An exposed tryptophan calls for a nonpolar partner, but when lysine and acidic side chains lie nearby, that partner must also accommodate their charges. This is the problem posed by a site on a HicA family toxin from a type II toxin-antitoxin system of Bacillota. All structures here are computer models, and all effects on binding are predicted from them rather than measured.

Target sequence: MSQWEKLLQSIRNNPKSVRYDELDKVLRNTGFERKQSGKGSSHYRYVLGTDQIVVPRHGNHVKEVYVKQVIEILSQKGWI

Starting minibinder, 81 residues: PSIEELLRELERAVRRAGLHQFVFPIRRLRQLLRERRYEEFRARIEEVLSVFERLYGREAESDRRLRRIRELIEEIERQAQ

This is the structural model for those sequences.
């Protein structure tokens, strides 16, 4: 099982304990680019073409609800 | 070669190059082809090419494996017109 597949499996199995760096890696490797956030923002905007995903960061982690939203979007797009 | 043959070669090529994030999207393309969902197939292959170019387009200028992957995606897209 590739490191990519292991990362995805880890996120799907434990969405309550996902680091921001882990979710960022998934988004970048599916083609999303992180855009400049406003000063002091903990919300990260990811863009691919006309698609946009906003990821609120909570310390070093991302809250479960946003992890699940990202996973659902990527699944609907056929990336995962 | 047929689109199906090109998709099988593309899947092998991305695995050999370590581009594992493309494996599932390619398998999804094969499924769409088998289900004769051609409009969705065309949209999806276009997105795959766009993502590949963003992530690896510059490297493909000097890397034979990445250049071959780009050529396969482009040929699949061309045949799906």
């Amino acid at each position: 099982m590739s490191q990519w597949e292991k990362l995805l499996q880890s996120i799907r199995n434990n969405p309550k304990s996902v680091r921001y760096d882990e979710l960022d890696k998934v988004l970048r490797n599916t083609g999303f680019e992180r855009k400049q956030s406003g000063k002091g923002s903990s919300h990260y905007r990811y863009v691919l073409g006309t698609d946009q995903i906003v990821v609120p960061r909570h310390g070093n982690h991302v809250k479960e609800v946003y992890v699940k939203q990202v996973i659902e979007i990527l699944s609907q797009k056929g990336w995962i | 070669p047929s689109i199906e043959e090109l998709l099988r070669e593309l899947e092998r090529a991305v695995r050999r190059a370590g581009l594992h994030q493309f494996v599932f999207p390619i398998r999804r393309l094969r499924q769409l082809l088998r289900e004769r969902r051609y409009e969705e197939f065309r949209a999806r292959i276009e997105e795959v090419l766009s993502v590949f170019e963003r992530l690896y387009g510059r490297e493909a200028e000097s890397d034979r494996r990445l250049r071959r992957i780009r050529e396969l995606i482009e040929e699949i897209e061309r045949q799906a017109q």

On the binder's second helix, His20 and Gln21 meet target Trp4, Phe22 and Pro25 rest against target Trp79, and Phe24 covers target Gly78 and Ile80. The third helix contributes Arg44, Glu47, Val51, Arg54 and Leu55. Each step modifies the best design so far, called the parent.

In step 1, the variant with Gln21Asp, Phe22Met, Val51Leu and Leu55Ala is predicted to be a much weaker binder. The original residues touch target Trp4, Asn29 and the patch around Trp79, so much of the interface changes at once. The variant cannot be placed reliably, leaving the cause open.

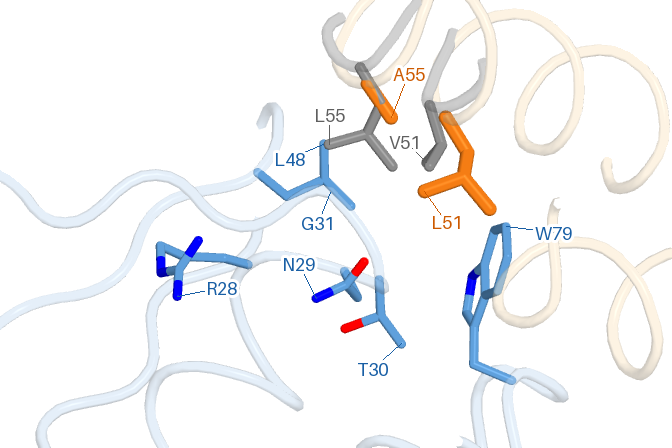
Val51Leu and Leu55Ala are overlaid on the parent's pose near target Asn29, Leu48 and Trp79, with old side chains gray, new ones orange and target residues blue. Each close-up shows one of several predicted models, with close polar atoms joined by dashes; the text follows the consensus of the predictions, so the two can differ.

In step 2, once Arg44Met, Glu47Lys, Leu55Val and Tyr56Asn are introduced, the modelled binder holds the target far more loosely. Glu47 forms a salt bridge with target Lys77 and a hydrogen bond to target Trp79, although it sits near the negative target Asp51. Lys47 pairs with that aspartate but loses the hydrogen bond and faces the target's positive lysine, plausibly a poor exchange. Met44 also gives up a hydrogen bond to the target backbone, and Val55 loses touch with target Asn29.

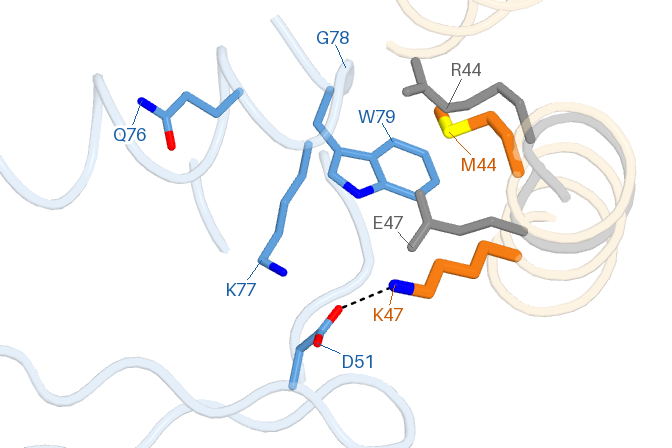
Glu47Lys and Arg44Met are shown with target Asp51, Lys77, Gly78 and Trp79.

If the binder takes Phe22Met, Pro25Asp, Arg44His and Tyr56Met, as in step 3, it is expected to bind much less strongly. No dependable pose emerges. Phe22 and Pro25 both lie against target Trp79 in the parent, where burying an aspartate could be costly.

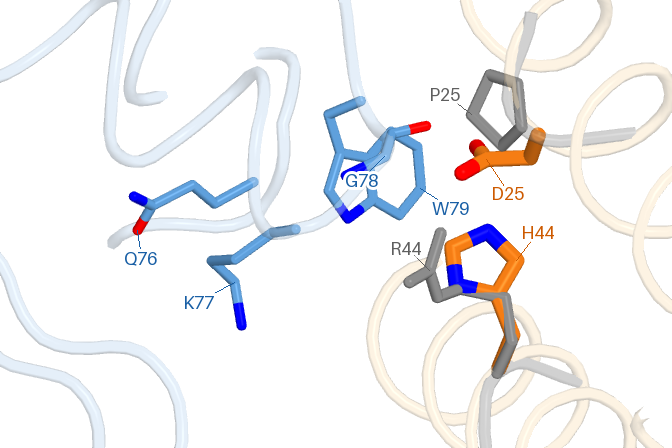
Arg44His and Pro25Asp are overlaid on the parent's pose beside target Gln76 through Trp79.

In step 4, combining Gln21His and Val51Leu greatly hinders predicted binding. His21 stays on target Trp4 and adds target Asn29, but Leu51 lacks valine's contact with target Leu48. Phe22 also leaves target Trp79, and Glu47 loses its salt bridge, suggesting that the longer leucine may shift how the helices sit.

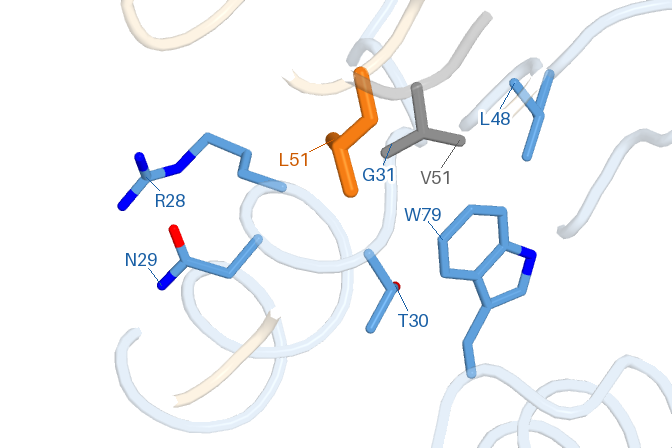
Val51Leu is shown among target Thr30, Gly31, Leu48 and Trp79.

In step 5, computed binding of the His20Glu, Gln21Lys, Phe24Ser and Leu55Ile variant is severely impaired. The parent uses these positions to touch both ends of the target chain and target Asn29. Without a trustworthy pose, the fate of those contacts is unknown.

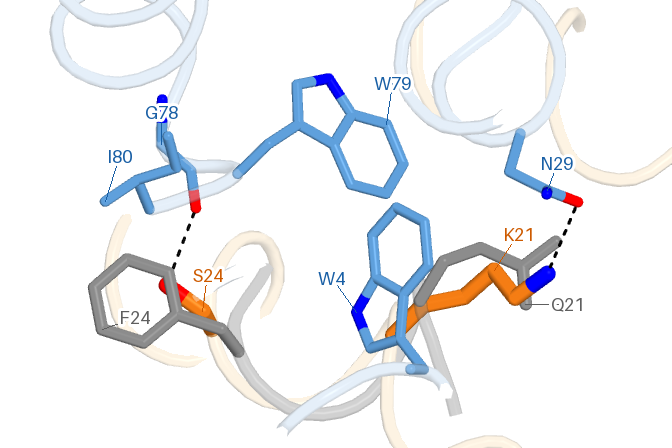
Gln21Lys and Phe24Ser are shown near target Trp4, Gly78 and Ile80.

Engineered into the parent in step 6, Arg28Phe and Ile69Val tighten predicted binding. The binder's Arg28 has no lasting partner, whereas Phe28 lies against target Lys77 and Gly78. A ring suits the hydrocarbon stem of lysine and the exposed backbone of glycine. This seems the likelier source of the gain, since position 69 stays off the interface, but neither substitution is tested alone. Both carry forward.

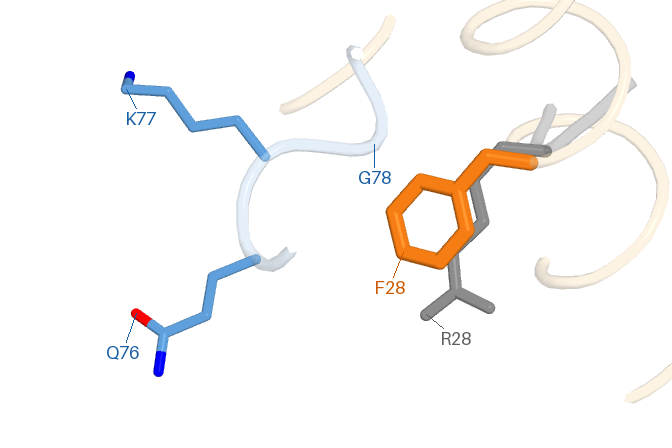
Arg28Phe is shown beside target Gln76, Lys77 and Gly78.

In step 7, the variant with His20Thr, Pro25Trp, Glu47Tyr and Val51Tyr is predicted to be a far weaker binder. Large aromatic groups replace smaller residues around target Trp79, and the carboxylate that pairs with target Lys77 disappears. Crowding is plausible, though the pose is too uncertain to show it.

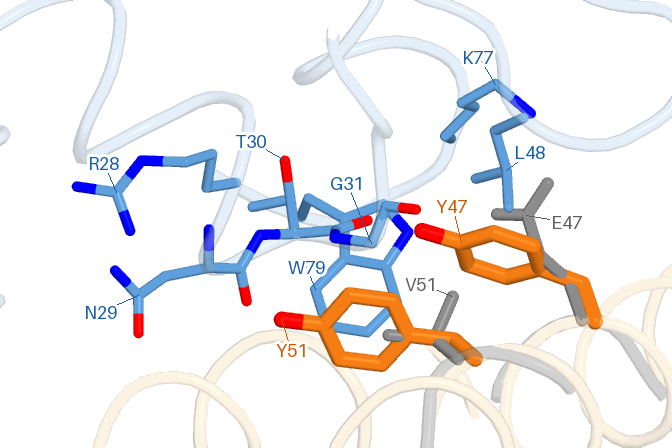
Glu47Tyr and Val51Tyr are overlaid on the parent's pose near target Leu48, Lys77 and Trp79.

With Val51Ala and Arg54Tyr in place in step 8, modelled binding is much looser. Ala51 still reaches target Leu48 and Trp79 but falls short of target Thr30 and Gly31. Arg54 donates a hydrogen bond to the backbone of target Gly31 and pairs with target Glu33, while Tyr54 merely leans on them. Either loss could matter.

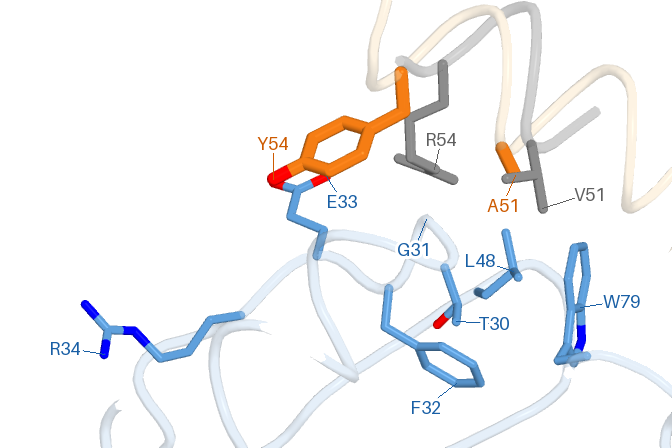
Val51Ala and Arg54Tyr are shown with target Gly31, Glu33, Leu48 and Trp79.

Given Phe28Leu and Arg54His in step 9, the binder is expected to bind less strongly. Leu28 only grazes target Gly78 and misses target Lys77. His54 sits against target Gly31 and Glu33 without arginine's hydrogen bond or salt bridge, as might be expected of a shorter, mostly neutral side chain.

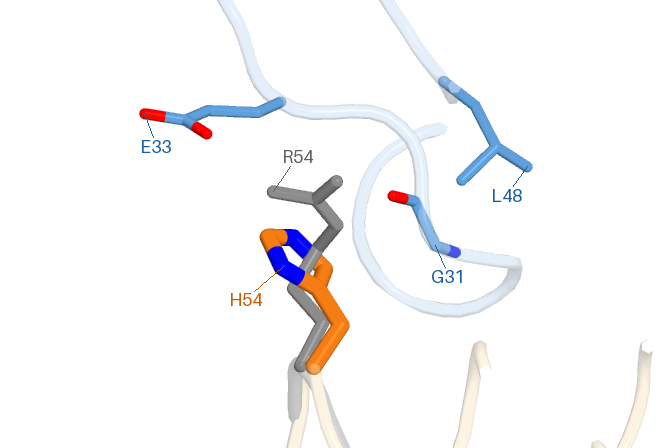
Arg54His is shown near target Gly31, Glu33 and Leu48.

In step 10, the set Pro25Ala, Phe28Trp, Glu47Asp and Val51Leu sharply hinders predicted binding. Each keeps its broad chemical character but changes shape or reach beside target Lys77 through Trp79. This hints at a need for close fit, although no reliable pose confirms it.

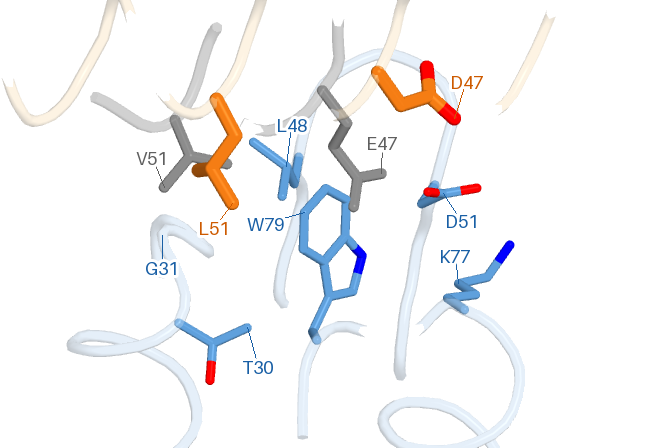
Val51Leu and Glu47Asp are shown with target Leu48, Asp51, Lys77 and Trp79.

In step 11, computed binding of the Pro1Met, His20Phe, Phe24Asn and Glu74Arg variant is improved. His20 touches only target Ser2 in this parent, while Phe20 also reaches target Trp4, a natural partner for a nonpolar ring. Asn24 keeps target Ile80 but releases target Leu8, and the binder's Val48 settles against target Trp79. The added packing may outweigh the loss of a Gln21 hydrogen bond and the Arg54 salt bridge. Positions 1 and 74 remain off the interface, and all four substitutions are kept.

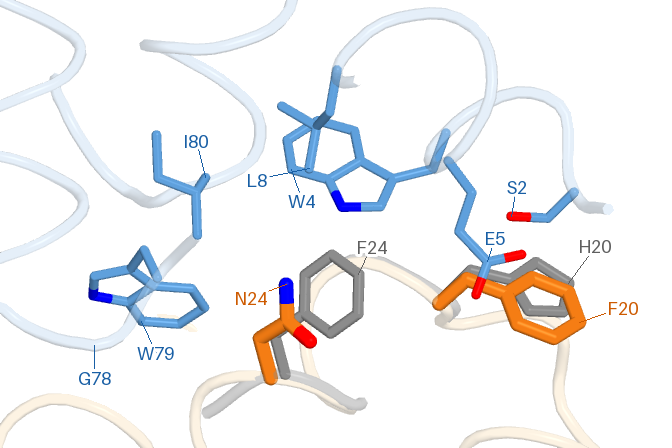
Phe24Asn and His20Phe are shown with target Ser2, Trp4, Leu8 and Ile80.

In step 12, the variant with Phe20Leu, Phe22Leu, Arg44Phe and Arg54Lys is predicted to be a much weaker binder. Leu20 scarcely reaches target Ser2 and Trp4, and Leu22 loses target Trp79. Phe44 finds target Gly78 and Trp79, and Lys54 pairs with target Glu33. These gains apparently cannot compensate, especially as Glu47 loses both its salt bridge and its hydrogen bond.

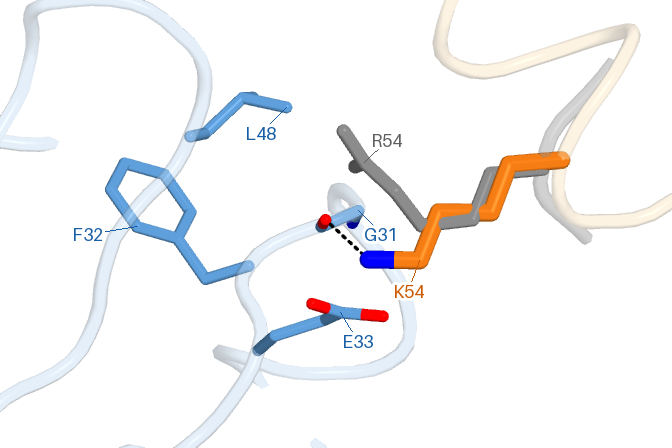
Arg54Lys is shown beside target Gly31, Phe32 and Glu33.

Once Asn24Phe, Phe28Arg, Leu66Ala and Glu77Val are made in step 13, the modelled binder holds more loosely. Phe24 adds contact with target Gly78, but the binder's Arg28 only brushes that glycine and misses target Lys77. This fits a preference for phenylalanine at 28, though substitutions at 66 and 77, off the interface, could affect the binder's fold.

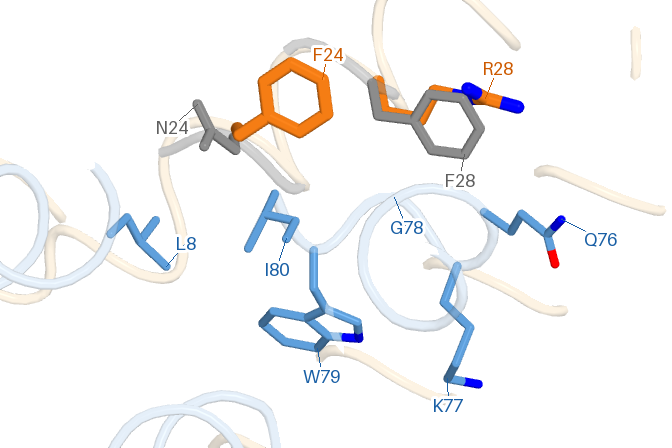
Asn24Phe and Phe28Arg are shown with target Lys77, Gly78 and Ile80.

If the parent takes Ile26Thr, Arg36Gly, Glu39Asp and Glu77Tyr, as in step 14, it is expected to bind more strongly. None of these positions consistently touches the target before or after, so the contacts do not explain the gain. This variant becomes the parent.

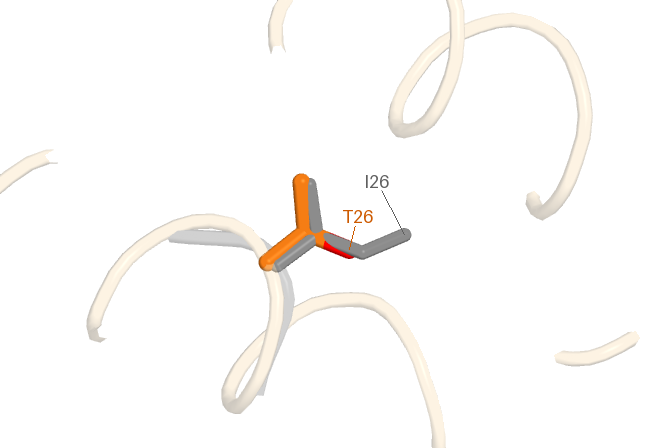
Ile26Thr is shown, with no target residue near enough to draw.

In step 15, combining Phe20Gln, Gln21Glu, Phe22Gln and Val48Ala greatly hinders predicted binding. The complex cannot be modelled with confidence. Removing nonpolar surface from positions that cover target Trp4 and Trp79 is a likely cause.

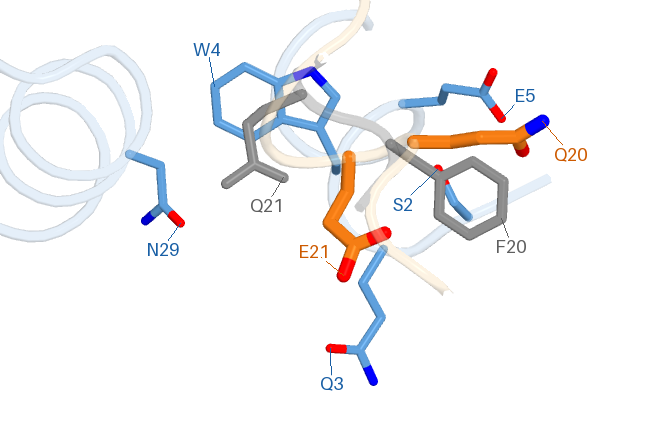
Phe20Gln and Gln21Glu are overlaid on the parent's pose near target Ser2, Trp4 and Asn29.

In step 16, computed binding of the Phe28Met and Glu47Asn variant is badly impaired. Met28 only skims target Gly78. The shorter, neutral Asn47 removes the like-charge pairing with target Asp51, but also the salt bridge to target Lys77 and the hydrogen bond to target Trp79. Glutamate seems to earn more here than it costs.

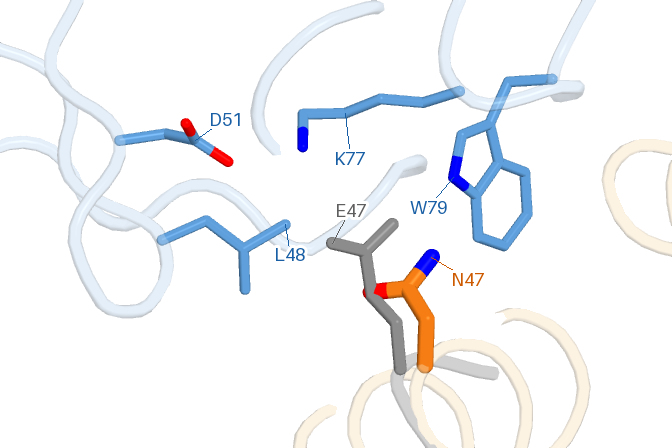
Glu47Asn is shown among target Leu48, Asp51, Lys77 and Trp79.

Built into the parent in step 17, Phe22Asn and Asn24Leu greatly loosen predicted binding. A small amide replaces the ring against target Trp79, and leucine replaces the asparagine against target Ile80. Losing the ring may be responsible, but there is no credible pose to check.

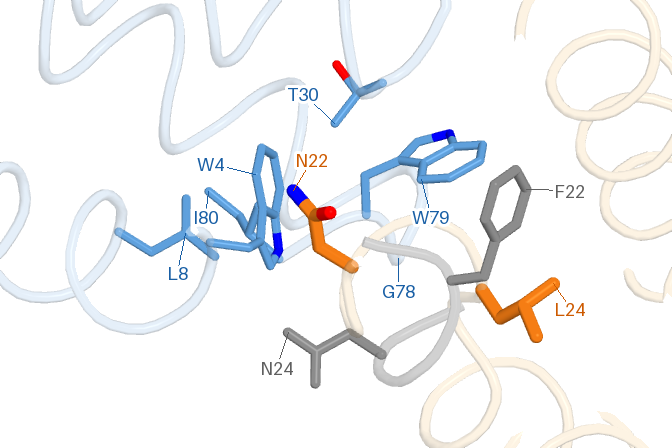
Phe22Asn and Asn24Leu are overlaid on the parent's pose near target Trp4, Trp79 and Ile80.

The best design comes from step 14 and is predicted to bind far better than the start. It carries Pro1Met, His20Phe, Phe24Asn, Ile26Thr, Arg28Phe, Arg36Gly, Glu39Asp, Ile69Val, Glu74Arg and Glu77Tyr.

Final sequence: MSIEELLRELERAVRRAGLFQFVNPTRFLRQLLREGRYDEFRARIEEVLSVFERLYGREAESDRRLRRVRELIREIYRQAQ

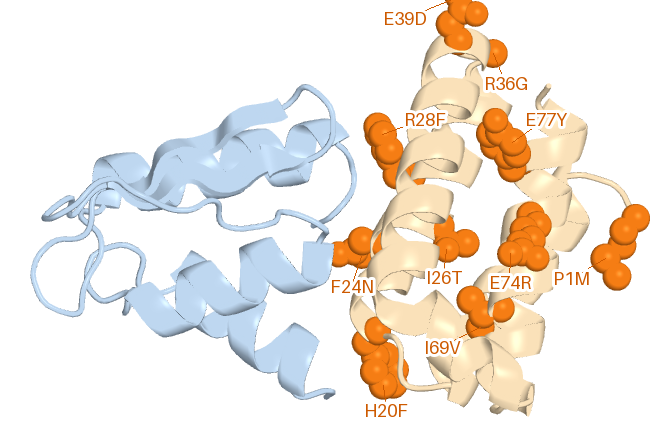
The final complex is shown with the target pale blue, the binder pale orange and side chains that differ from the start as orange spheres.

The predictions favor a nonpolar cradle for target Trp79, formed by the binder's Phe22, Pro25, Val48 and Val51. Around it they favor phenylalanine at 20 alongside Gln21 against target Trp4, and phenylalanine at 28 over target Lys77 and Gly78. Position 24 can meet target Ile80 with just an asparagine. The preferred polar anchors are Glu47, reaching target Lys77 and Trp79, and Arg54, bonding to the backbone of target Gly31.

Because substitutions always come in groups, each preference is an inference. With that limit, the predictions argue against replacing the phenylalanines at 20, 22 and 28 with aliphatic or polar residues, enlarging or shrinking Val51, and shortening, neutralizing or reversing the charge of Glu47.